Side-chain swaps in a minibinder against a stress-response A/B barrel protein

The target was a stress-response A/B barrel domain-containing protein from land plants, and the starting design was a 91-residue minibinder.

Target sequence, possibly one domain of the protein: MAEAKGVAKHIVLVKFKEEVSAEEIEQLIKGYANLVNLIPPMKSFRWGIDAGIENLTQGYTHAFESTFETTQGIAEYVAHPAHIEFSNQLAPALHQVLTINYQSNTVHL

Starting binder: GYEYAHISDDLTDEQREIVEEKVEFMKEKFVEMYGEDAKVVYVYAALIDYKDEEYLGIYAVLKGKDGILFGANLALTSDYDPKIYSLFNNF

Here is the predicted structure of the unmutated complex.
């Protein structure tokens, strides 16, 4: 079947609580990105703010994308002590969160 | 054992017993926090090296009676006390 497998993706959408300052958000994002240095299965990290093109975000404002070689690498990341410590810092700042994990696929047309 | 689980083959029998004990701990904390029993629908466990320590990492997904899923995570050192954990934050 699949000739080539893409990487595995960990996608997190969030809305921060109104009282969380821009400075605190910046520090949380830096801490999130630093997990790449601490958690070997986590290969990259990128983030962004909704660009306001369609305005169909259901209230989410920020997206975080991390890449892994396999979905098992995502499971190791979830159980990793560095991730757990960071999640305890991030979770109190969040109003809502949605996470999806998948092995990417290539469509050959 | 659990029907929906990914338990590393590298775990000793003692470590497998600890995983079961900690999943029961997670269920107990769920009752304490939400006043209802949770069904365990998935368990992951593996040995993770970090900062010259070996951790037993445990992740479980618990299901409340309304069908909402909750994640619970533990990372344990050799004494198997939960040193680092996050319960039901869903991140």
């Amino acid at each position: 079947m699949a000739e080539a497998k893409g990487v595995a993706k960990h996608i997190v959408l969030v809305k921060f609580k109104e009282e969380v300052s821009a400075e605190e958000i910046e520090q949380l994002i830096k801490g999130y990105a630093n997990l790449v240095n601490l958690i070997p299965p986590m290969k990259s990290f990128r983030w962004g703010i909704d660009a306001g093109i369609e305005n169909l975000t259901q209230g989410y404002t920020h997206a975080f994308e991390s890449t892994f070689e396999t979905t098992q690498g995502i499971a190791e990341y979830v159980a990793h002590p560095a991730h757990i410590e960071f999640s305890n810092q991030l979770a109190p700042a969040l109003h809502q969160v949605l996470t999806i994990n998948y092995q990417s696929n290539t469509v050959h047309l | 054992g659990y029907e929906y689980a990914h338990i590393s083959d590298d775990l000793t029998d003692e470590q497998r017993e600890i995983v079961e004990e900690k999943v029961e701990f997670m269920k107990e904390k769920f009752v304490e926090m939400y006043g209802e029993d949770a069904k365990v629908v998935y368990v992951y466990a593996a040995l993770i090296d970090y900062k010259d320590e070996e951790y037993l990492g445990i992740y479980a997904v618990l299901k409340g009676k309304d069908g909402i899923l909750f994640g619970a995570n533990l990372a344990l050192t050799s004494d198997y006390d939960p040193k680092i954990y996050s319960l039901f934050n869903n991140f």

All structures and binding effects described here were computed, and none was measured.

The binder laid its strands across a mostly helical stretch of the target. Binder H6 hydrogen-bonded to target Q72, while binder Y44, I48 and Y50, along strand 2, covered the surface from target A75 to A82. Binder Y55, A75 and I84 gathered around target P81, binder Y59 met target V78, and binder N73 met target I84. Farther along, binder Y85 and S86 hydrogen-bonded to target N88, and the closing loop set binder F91 against a largely hydrophobic patch. Each round made its swaps in the current lead, the best design so far.

Round 1. The binder swaps were Y to L at position 85, whose backbone in strand 5 bonded to target N88, and F to V at position 91, whose ring touched target V12, S87, L90 and V97. Together they left predicted binding about as it was, and neither was kept. L85 retained the backbone bond, while V91 only grazed target L94 and V97. New contacts from binder Y59 to target A75 and binder N73 to target V78 may have offset the missing ring.

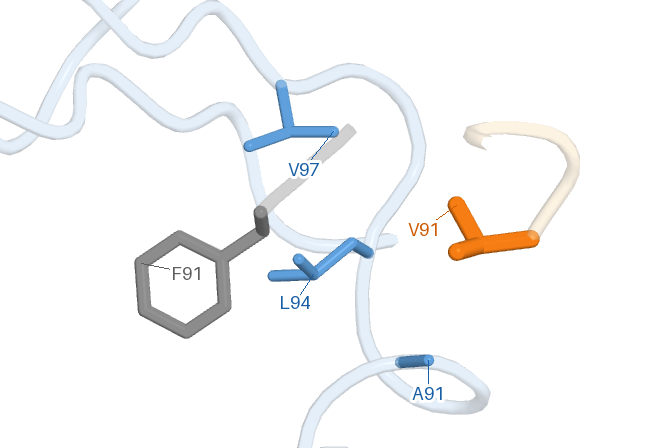
F to V at binder position 91, with the old binder overlaid on the new pose, shows the old side chain in gray, the new in orange and target A91, L94 and V97 in blue. The close-ups each come from a single predicted structure, whose polar contacts are dashed; the text counts only contacts that most of the models share.

Round 2. The binder received H to R at position 6 and Y to N at position 44. H6 had bonded to target Q72, and Y44 had covered target A75, E76 and A79. The mutant was expected to bind less avidly than the current lead and was dropped. R6 still bonded to Q72 and N44 bonded to the backbone of target A75, but contact from position 44 to E76 and A79 disappeared. A small amide probably could not replace the broad ring.

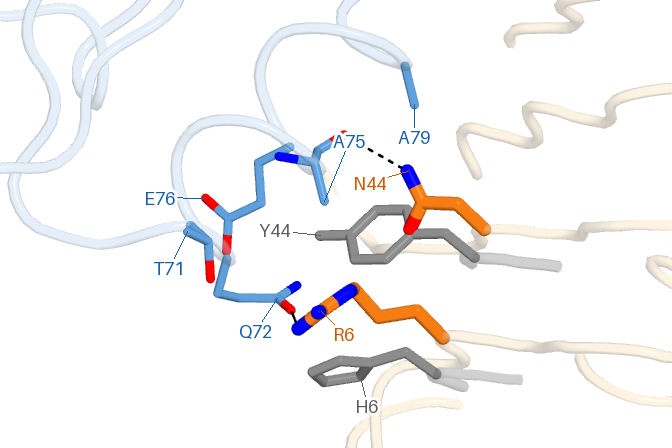
Y to N at binder position 44 and H to R at position 6 appear with target Q72, A75, E76 and A79.

Round 3. The binder swaps were S to Y at position 86, which had bonded to target N88, and F to T at position 91, on the hydrophobic patch. The computed call was neutral, and the lead stood. Y86 lay against target S87, N88 and A91, while T91 merely brushed target H95. Added packing by the tyrosine may have balanced the lost hydrogen bond and phenyl ring.

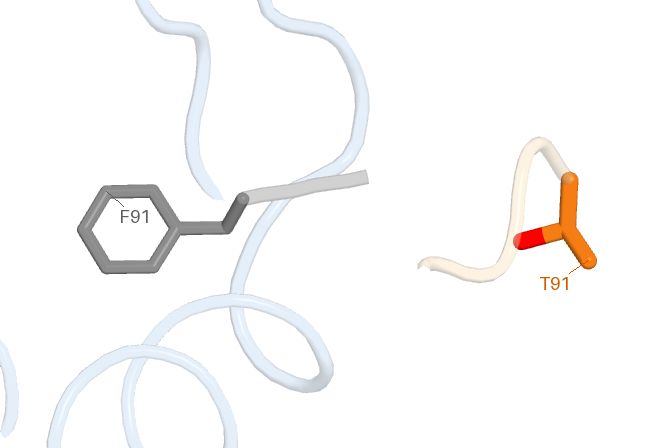
F to T at binder position 91 is shown with the old binder overlaid on the new pose and no target residue near enough to draw.

Round 4. The binder took Y to I at position 55, on strand 3 against target P81, and N to Y at position 73, on strand 4 against target I84. Predicted binding went down, and both swaps were discarded. The binder sat differently, with I55 just reaching target P92 and Y73 finding no lasting partner. Aromatic rings stack well on proline, so losing Y55 may have mattered, as may the added bulk at 73.

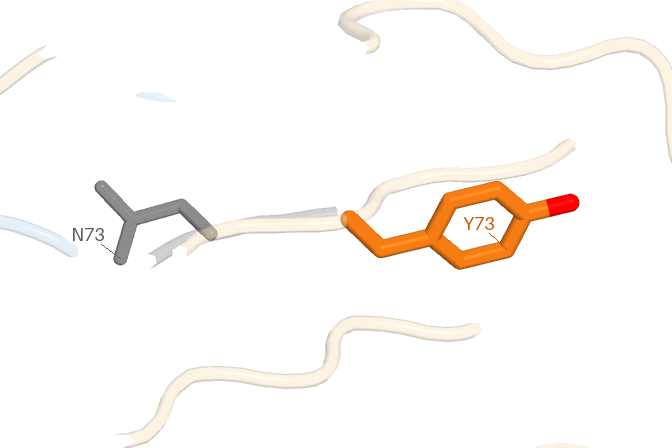
N to Y at binder position 73 is shown with the old binder overlaid on the new pose and no target residue in drawing range.

Round 5. This round combined H to L at binder position 6, the partner of target Q72, with G to W at position 57, which had skimmed target A79 from strand 3. The pair greatly weakened predicted binding and was rejected. No reliable bound arrangement emerged. Leucine cannot make a side-chain hydrogen bond, and tryptophan may have been too large for the space between strand and helix.

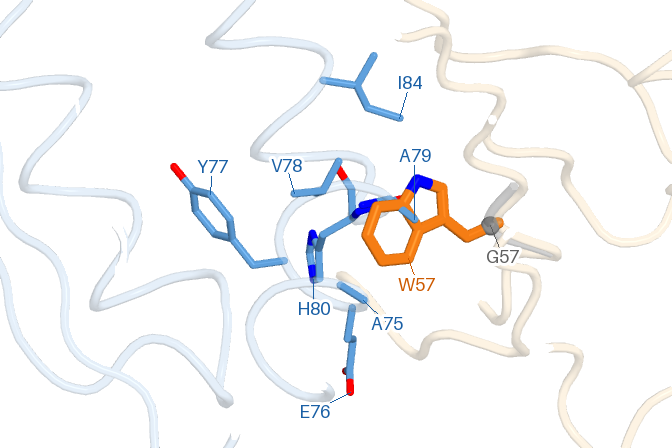
G to W at binder position 57 is overlaid on the earlier design's pose, beside target A75 through H80 and I84.

Round 6. The binder swaps were Y to E at position 55, beside target P81, and Y to K at position 85, whose backbone bonded to target N88. The mutant was expected to bind far less avidly than the current lead and was set aside. Its placement was uncertain, so new contacts could not be read. A carboxylate was plausibly a poor substitute for a ring against proline, although the lysine may have contributed.

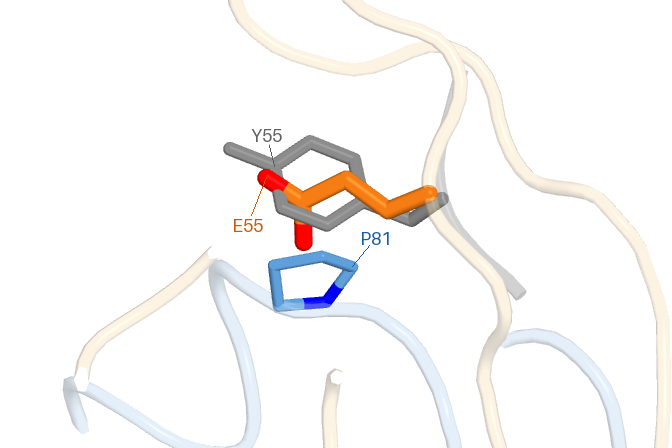
Y to E at binder position 55 appears beside target P81.

Round 7. The binder received A to Q at position 75, which rested on target P81 from strand 4, and N to H at position 90, a loop residue in faint contact with target V97. The computed call was strongly unfavorable, and neither swap was kept. The complex had no dependable geometry. Glutamine may have overfilled a space suited to a methyl group.

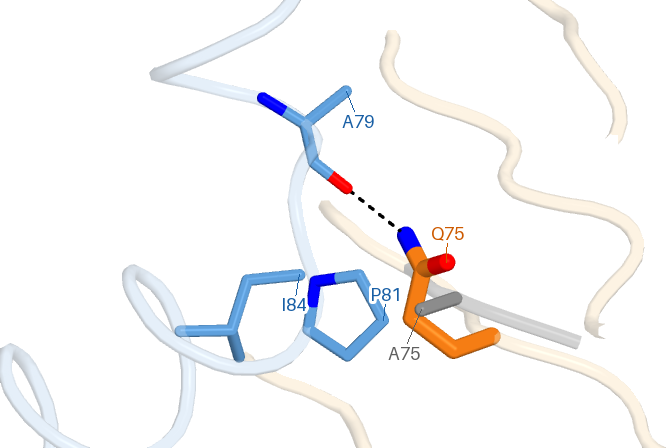
A to Q at binder position 75 appears with target A79, P81 and I84.

Round 8. The binder took Y to Q at position 50, which had covered target H80, P81 and A82, and L to F at position 74, which had grazed target A79 and I84 from strand 4. Predicted binding fell, and the lead stood. The variant could not be placed with confidence. Loss of the tyrosine's flat surface was a plausible cause, though its effect was not separated from that of the larger residue at 74.

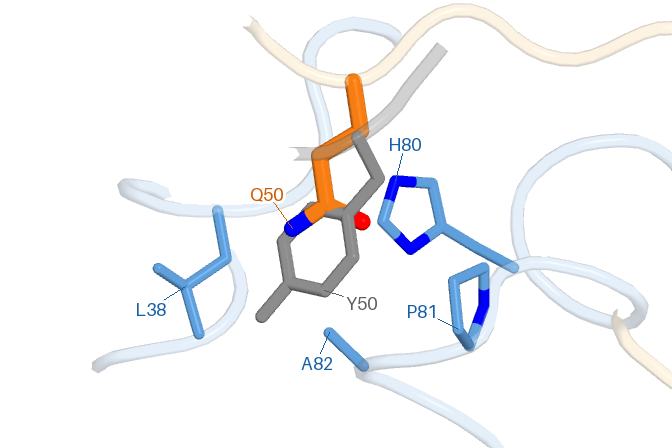
Y to Q at binder position 50 appears with target L38, H80, P81 and A82.

Round 9. The binder swaps were I to H at position 58, on strand 3, and L to M at position 74. Both old residues had lightly touched target A79, and L74 also target I84. The pair strengthened predicted binding, and this design became the current lead. The new residues made the same faint contacts, which did not explain the gain. Binder Y59 now also reached target A75, suggesting a small shift in how the sheet sat.

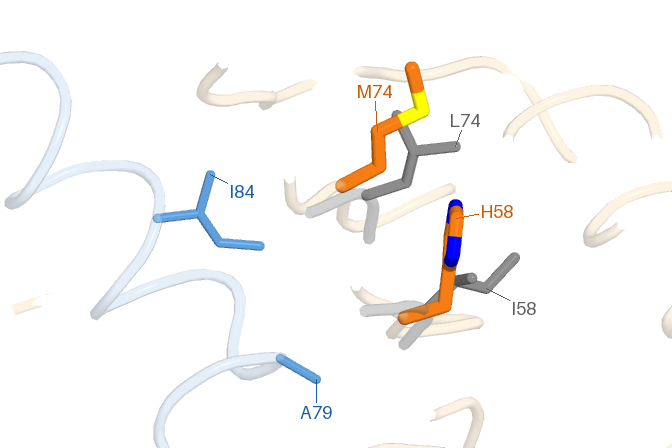
L to M at binder position 74 and I to H at position 58 appear with target A79 and I84.

Round 10. The binder received N to P at position 73, against target I84, and M to V at position 74, near target A79 and I84. The mutant was expected to bind less avidly and was dropped. P73 still met target I84, but V74 had no stable contact. Binder I84 lost target I84 and E85, and binder Y85 lost its backbone bond to target N88. Proline lacks a backbone NH and may have disturbed strand 4 and, through it, strand 5.

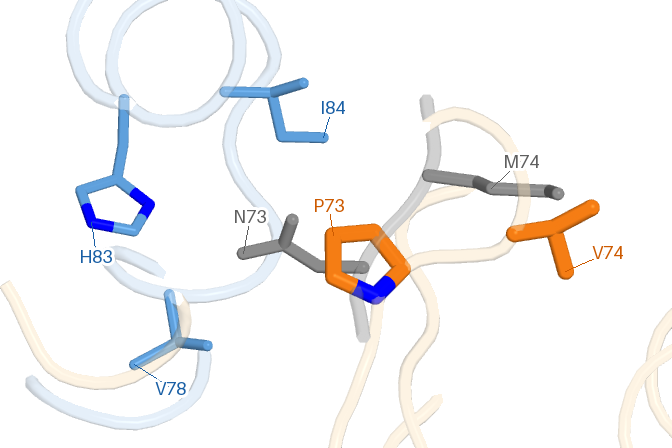
N to P at binder position 73 and M to V at position 74 appear with target V78, H83 and I84.

Round 11. This round combined Y to D at binder position 55, beside target P81, with I to L at binder position 84, which touched target P81, I84 and E85. The computed call was strongly unfavorable, and both were discarded. No trustworthy placement was found. Because rounds 4 and 6 had also removed Y55, that loss was the likelier cause, though leucine's different branching could not be excluded.

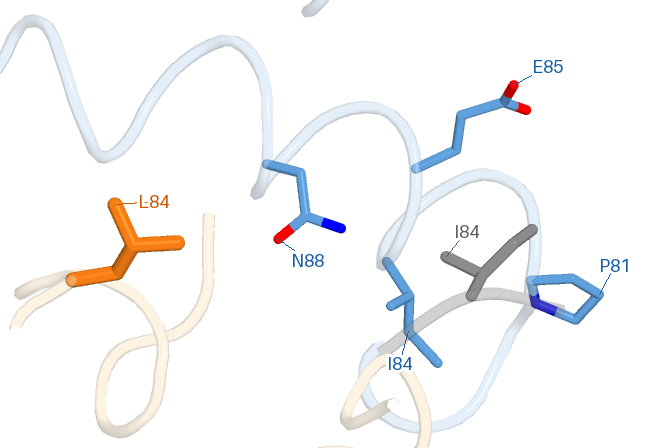
I to L at binder position 84 is overlaid on the earlier design's pose, with target P81, I84, E85 and N88.

Round 12. The binder took Y to T at position 44, over target A75, E76 and A79, and H to I at position 58, at the edge of target A79. Predicted binding dropped sharply, and the lead stood. T44 reached only target A75, and I58 remained marginal. Target A75 gained contact with binder H6 but lost binder Y59. As in round 2, a short side chain at 44 probably left too much helix uncovered.

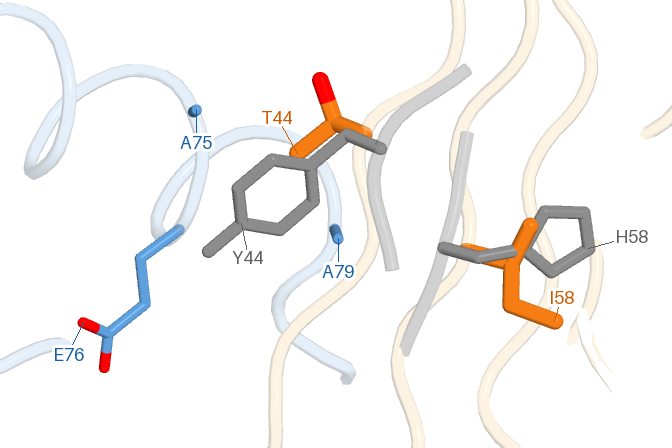
Y to T at binder position 44 and H to I at position 58 appear with target A75, E76 and A79.

Round 13. The binder swaps were N to K at position 73, which touched target I84, and I to Y at position 84, which touched target P81, I84 and E85. Together they strengthened predicted binding, and both entered the current lead. K73 spanned target V78, H83 and I84, Y84 rested on target P81 and E85, and binder I48 slipped off P81. Lysine's long hydrocarbon stem and tyrosine's ring against proline could each have helped.

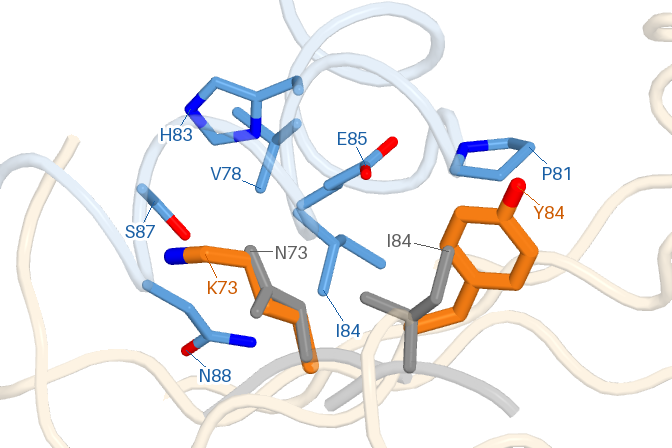
I to Y at binder position 84 and N to K at position 73 appear with target V78, P81, H83, I84 and E85.

Round 14. The binder received H to N at position 6, bonded to target Q72, and Y to I at position 59, lying on target A75 and V78. The mutant was expected to bind less avidly than the current lead and was not kept. N6 touched Q72 without a hydrogen bond, while I59 met target A75, V78 and A79. The lost bond or the lost aromatic surface might have been responsible.

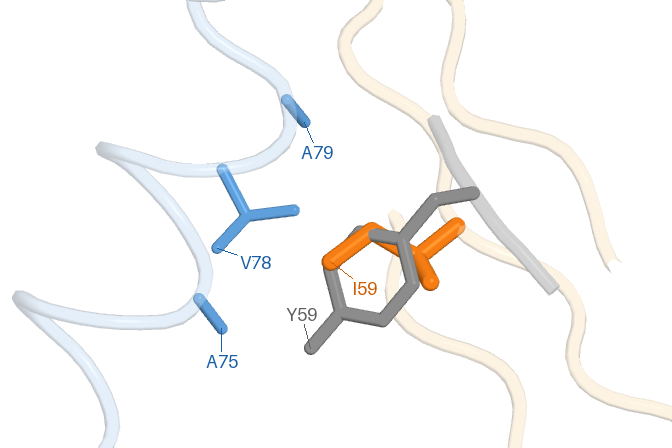
Y to I at binder position 59 appears with target A75, V78 and A79.

Round 15. The binder took K to P at position 73, across target V78, H83 and I84, and Y to D at position 84, against target P81 and E85. The computed call was strongly unfavorable, and the lead stood. Neither new residue held a contact. Binder A75 left target P81, binder Y85 lost its bond to target N88, and binder I48 shifted from target E76 to P81. Proline may again have distorted the strand, and target E85 may have repelled the aspartate.

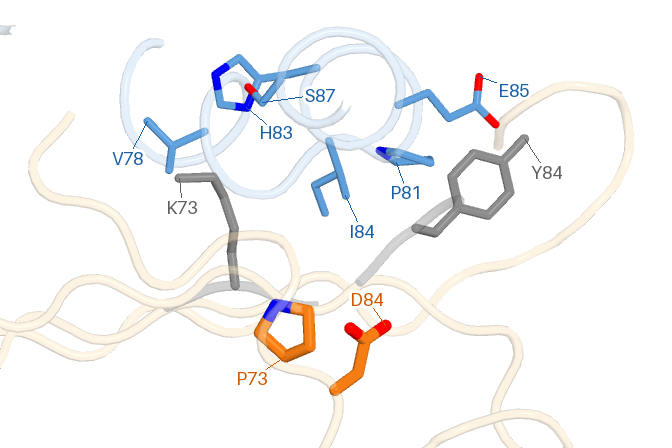
K to P at binder position 73 and Y to D at position 84 appear with target V78, P81, H83, I84 and E85.

Round 16. The binder swaps were Y to R at position 44, over target A75, E76 and A79, and Y to H at position 85, backbone-bonded to target N88. Predicted binding fell steeply, and both were rejected. H85 kept that bond, while R44 bonded to target Q72 and touched target A75 but left E76 and A79. Binder I48 regained target P81, and binder Y59 lost target A75. Once more, a new hydrogen bond apparently could not repay the loss of the ring at 44.

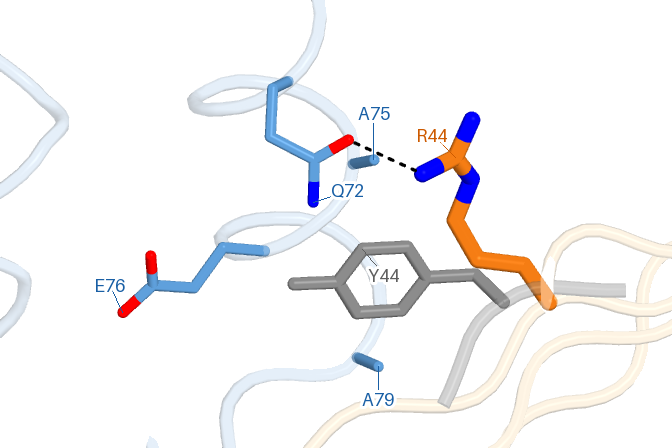
Y to R at binder position 44 appears with target Q72, A75, E76 and A79.

Round 17. This round combined H to N at binder position 6, bonded to target Q72, with H to I at position 58, which grazed target A79. The pair strengthened predicted binding and passed into the current lead. N6 kept the hydrogen bond, and I58 stayed peripheral. Binder Y44 gained a bond to the backbone of target E76, binder S86 bonded to target S87, and binder N89 met target A91, although binder Y59 left target A75. The gain may have come from a subtle reseating. Both swaps had appeared in losing pairs, which cast suspicion on their partners in rounds 12 and 14.

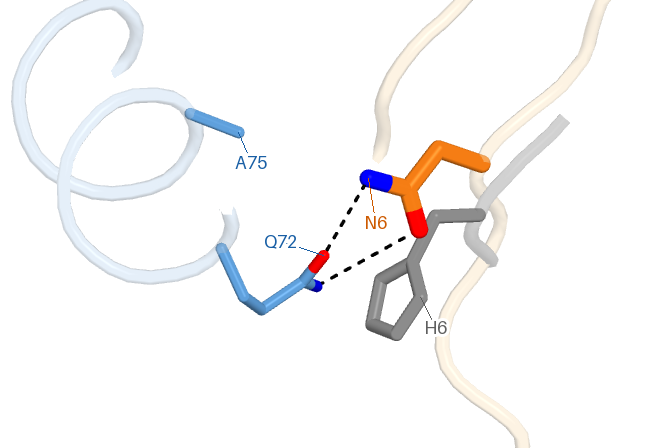
H to N at binder position 6 appears with target Q72 and A75.

Round 18. The binder received D to E at position 49, which brushed target H80 from strand 2, and A to V at position 75, against target P81. The mutant was expected to bind far less avidly and was dropped. E49 remained marginal, and V75 touched target P81 and I84. Binder K73 traded packing on target H83 for a hydrogen bond, binder I48 moved from target E76 to P81, and binder Y44 lost its bond to E76. Echoing round 7, extra bulk at 75 may have pushed the sheet out of position.

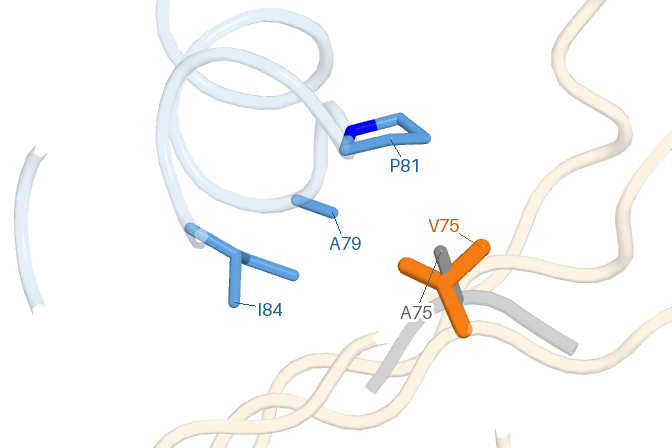
A to V at binder position 75 appears with target A79, P81 and I84.

Round 19. The binder swaps were Y to E at position 50, over target H80, P81 and A82, and F to W at position 91, which by now touched target V12, Y32, H83, F86, S87 and L90. The computed call was strongly unfavorable, and neither was kept. E50 retained only H80, W91 kept all its partners except V12, and binder Y44 lost its bond to target E76. Given round 8 and the earlier tolerance at 91, losing Y50 was the likelier cause.

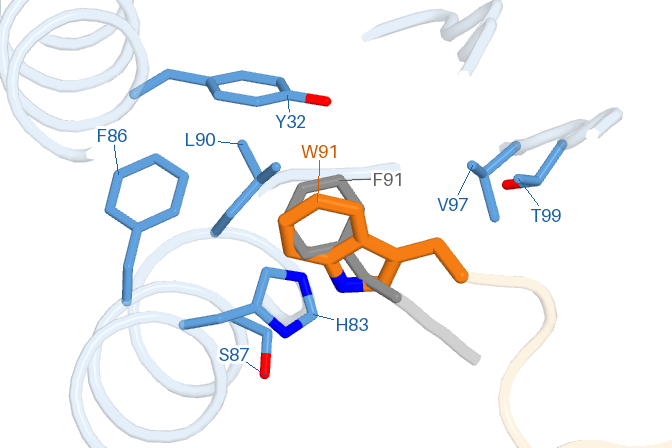
F to W at binder position 91 appears with target Y32, H83, F86, S87 and L90.

The best design overall came from round 17. It differed from the start by H to N at position 6, N to K at position 73, L to M at position 74 and I to Y at position 84, with position 58 back at isoleucine. It was predicted to bind far better than the starting design, and its interface was modelled with confidence.

Final binder: GYEYANISDDLTDEQREIVEEKVEFMKEKFVEMYGEDAKVVYVYAALIDYKDEEYLGIYAVLKGKDGILFGAKMALTSDYDPKYYSLFNNF

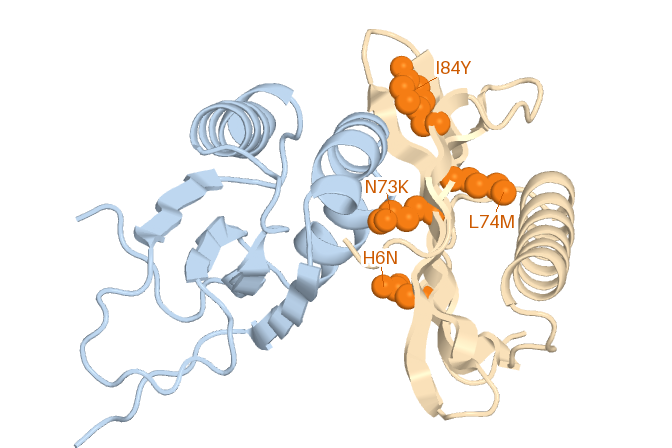
The whole final complex shows the target in pale blue, the binder in pale orange and the side chains that differ from the start as orange spheres.

For this target, the predictions favored a sheet lying close against the helical surface around target P81. They favored tyrosines at binder position 44, over target A75, E76 and A79, at position 50, over target H80 to A82, and at position 55, against P81, and probably also at position 59, against target V78. Binder I48 supplied nonpolar packing along the same surface. Every swap was made in a pair, so these preferences for single positions remained inferences.

The best predicted design also had a long lysine at binder position 73 across target V78, H83 and I84, a tyrosine at binder position 84 beside target P81 and E85, and a small alanine at binder position 75. Hydrogen bonds flanked this center, from binder N6 to target Q72, from binder S86 to target S87 and N88, and from the backbone of binder position 85 to target N88. Binder F91 covered a hydrophobic patch, although smaller residues were tolerated there in the starting design. The predictions argued against short or charged replacements for the tyrosines at binder positions 44, 50 and 55, proline at 73, added bulk at 57 or 75, and an acidic residue at 84 next to target E85.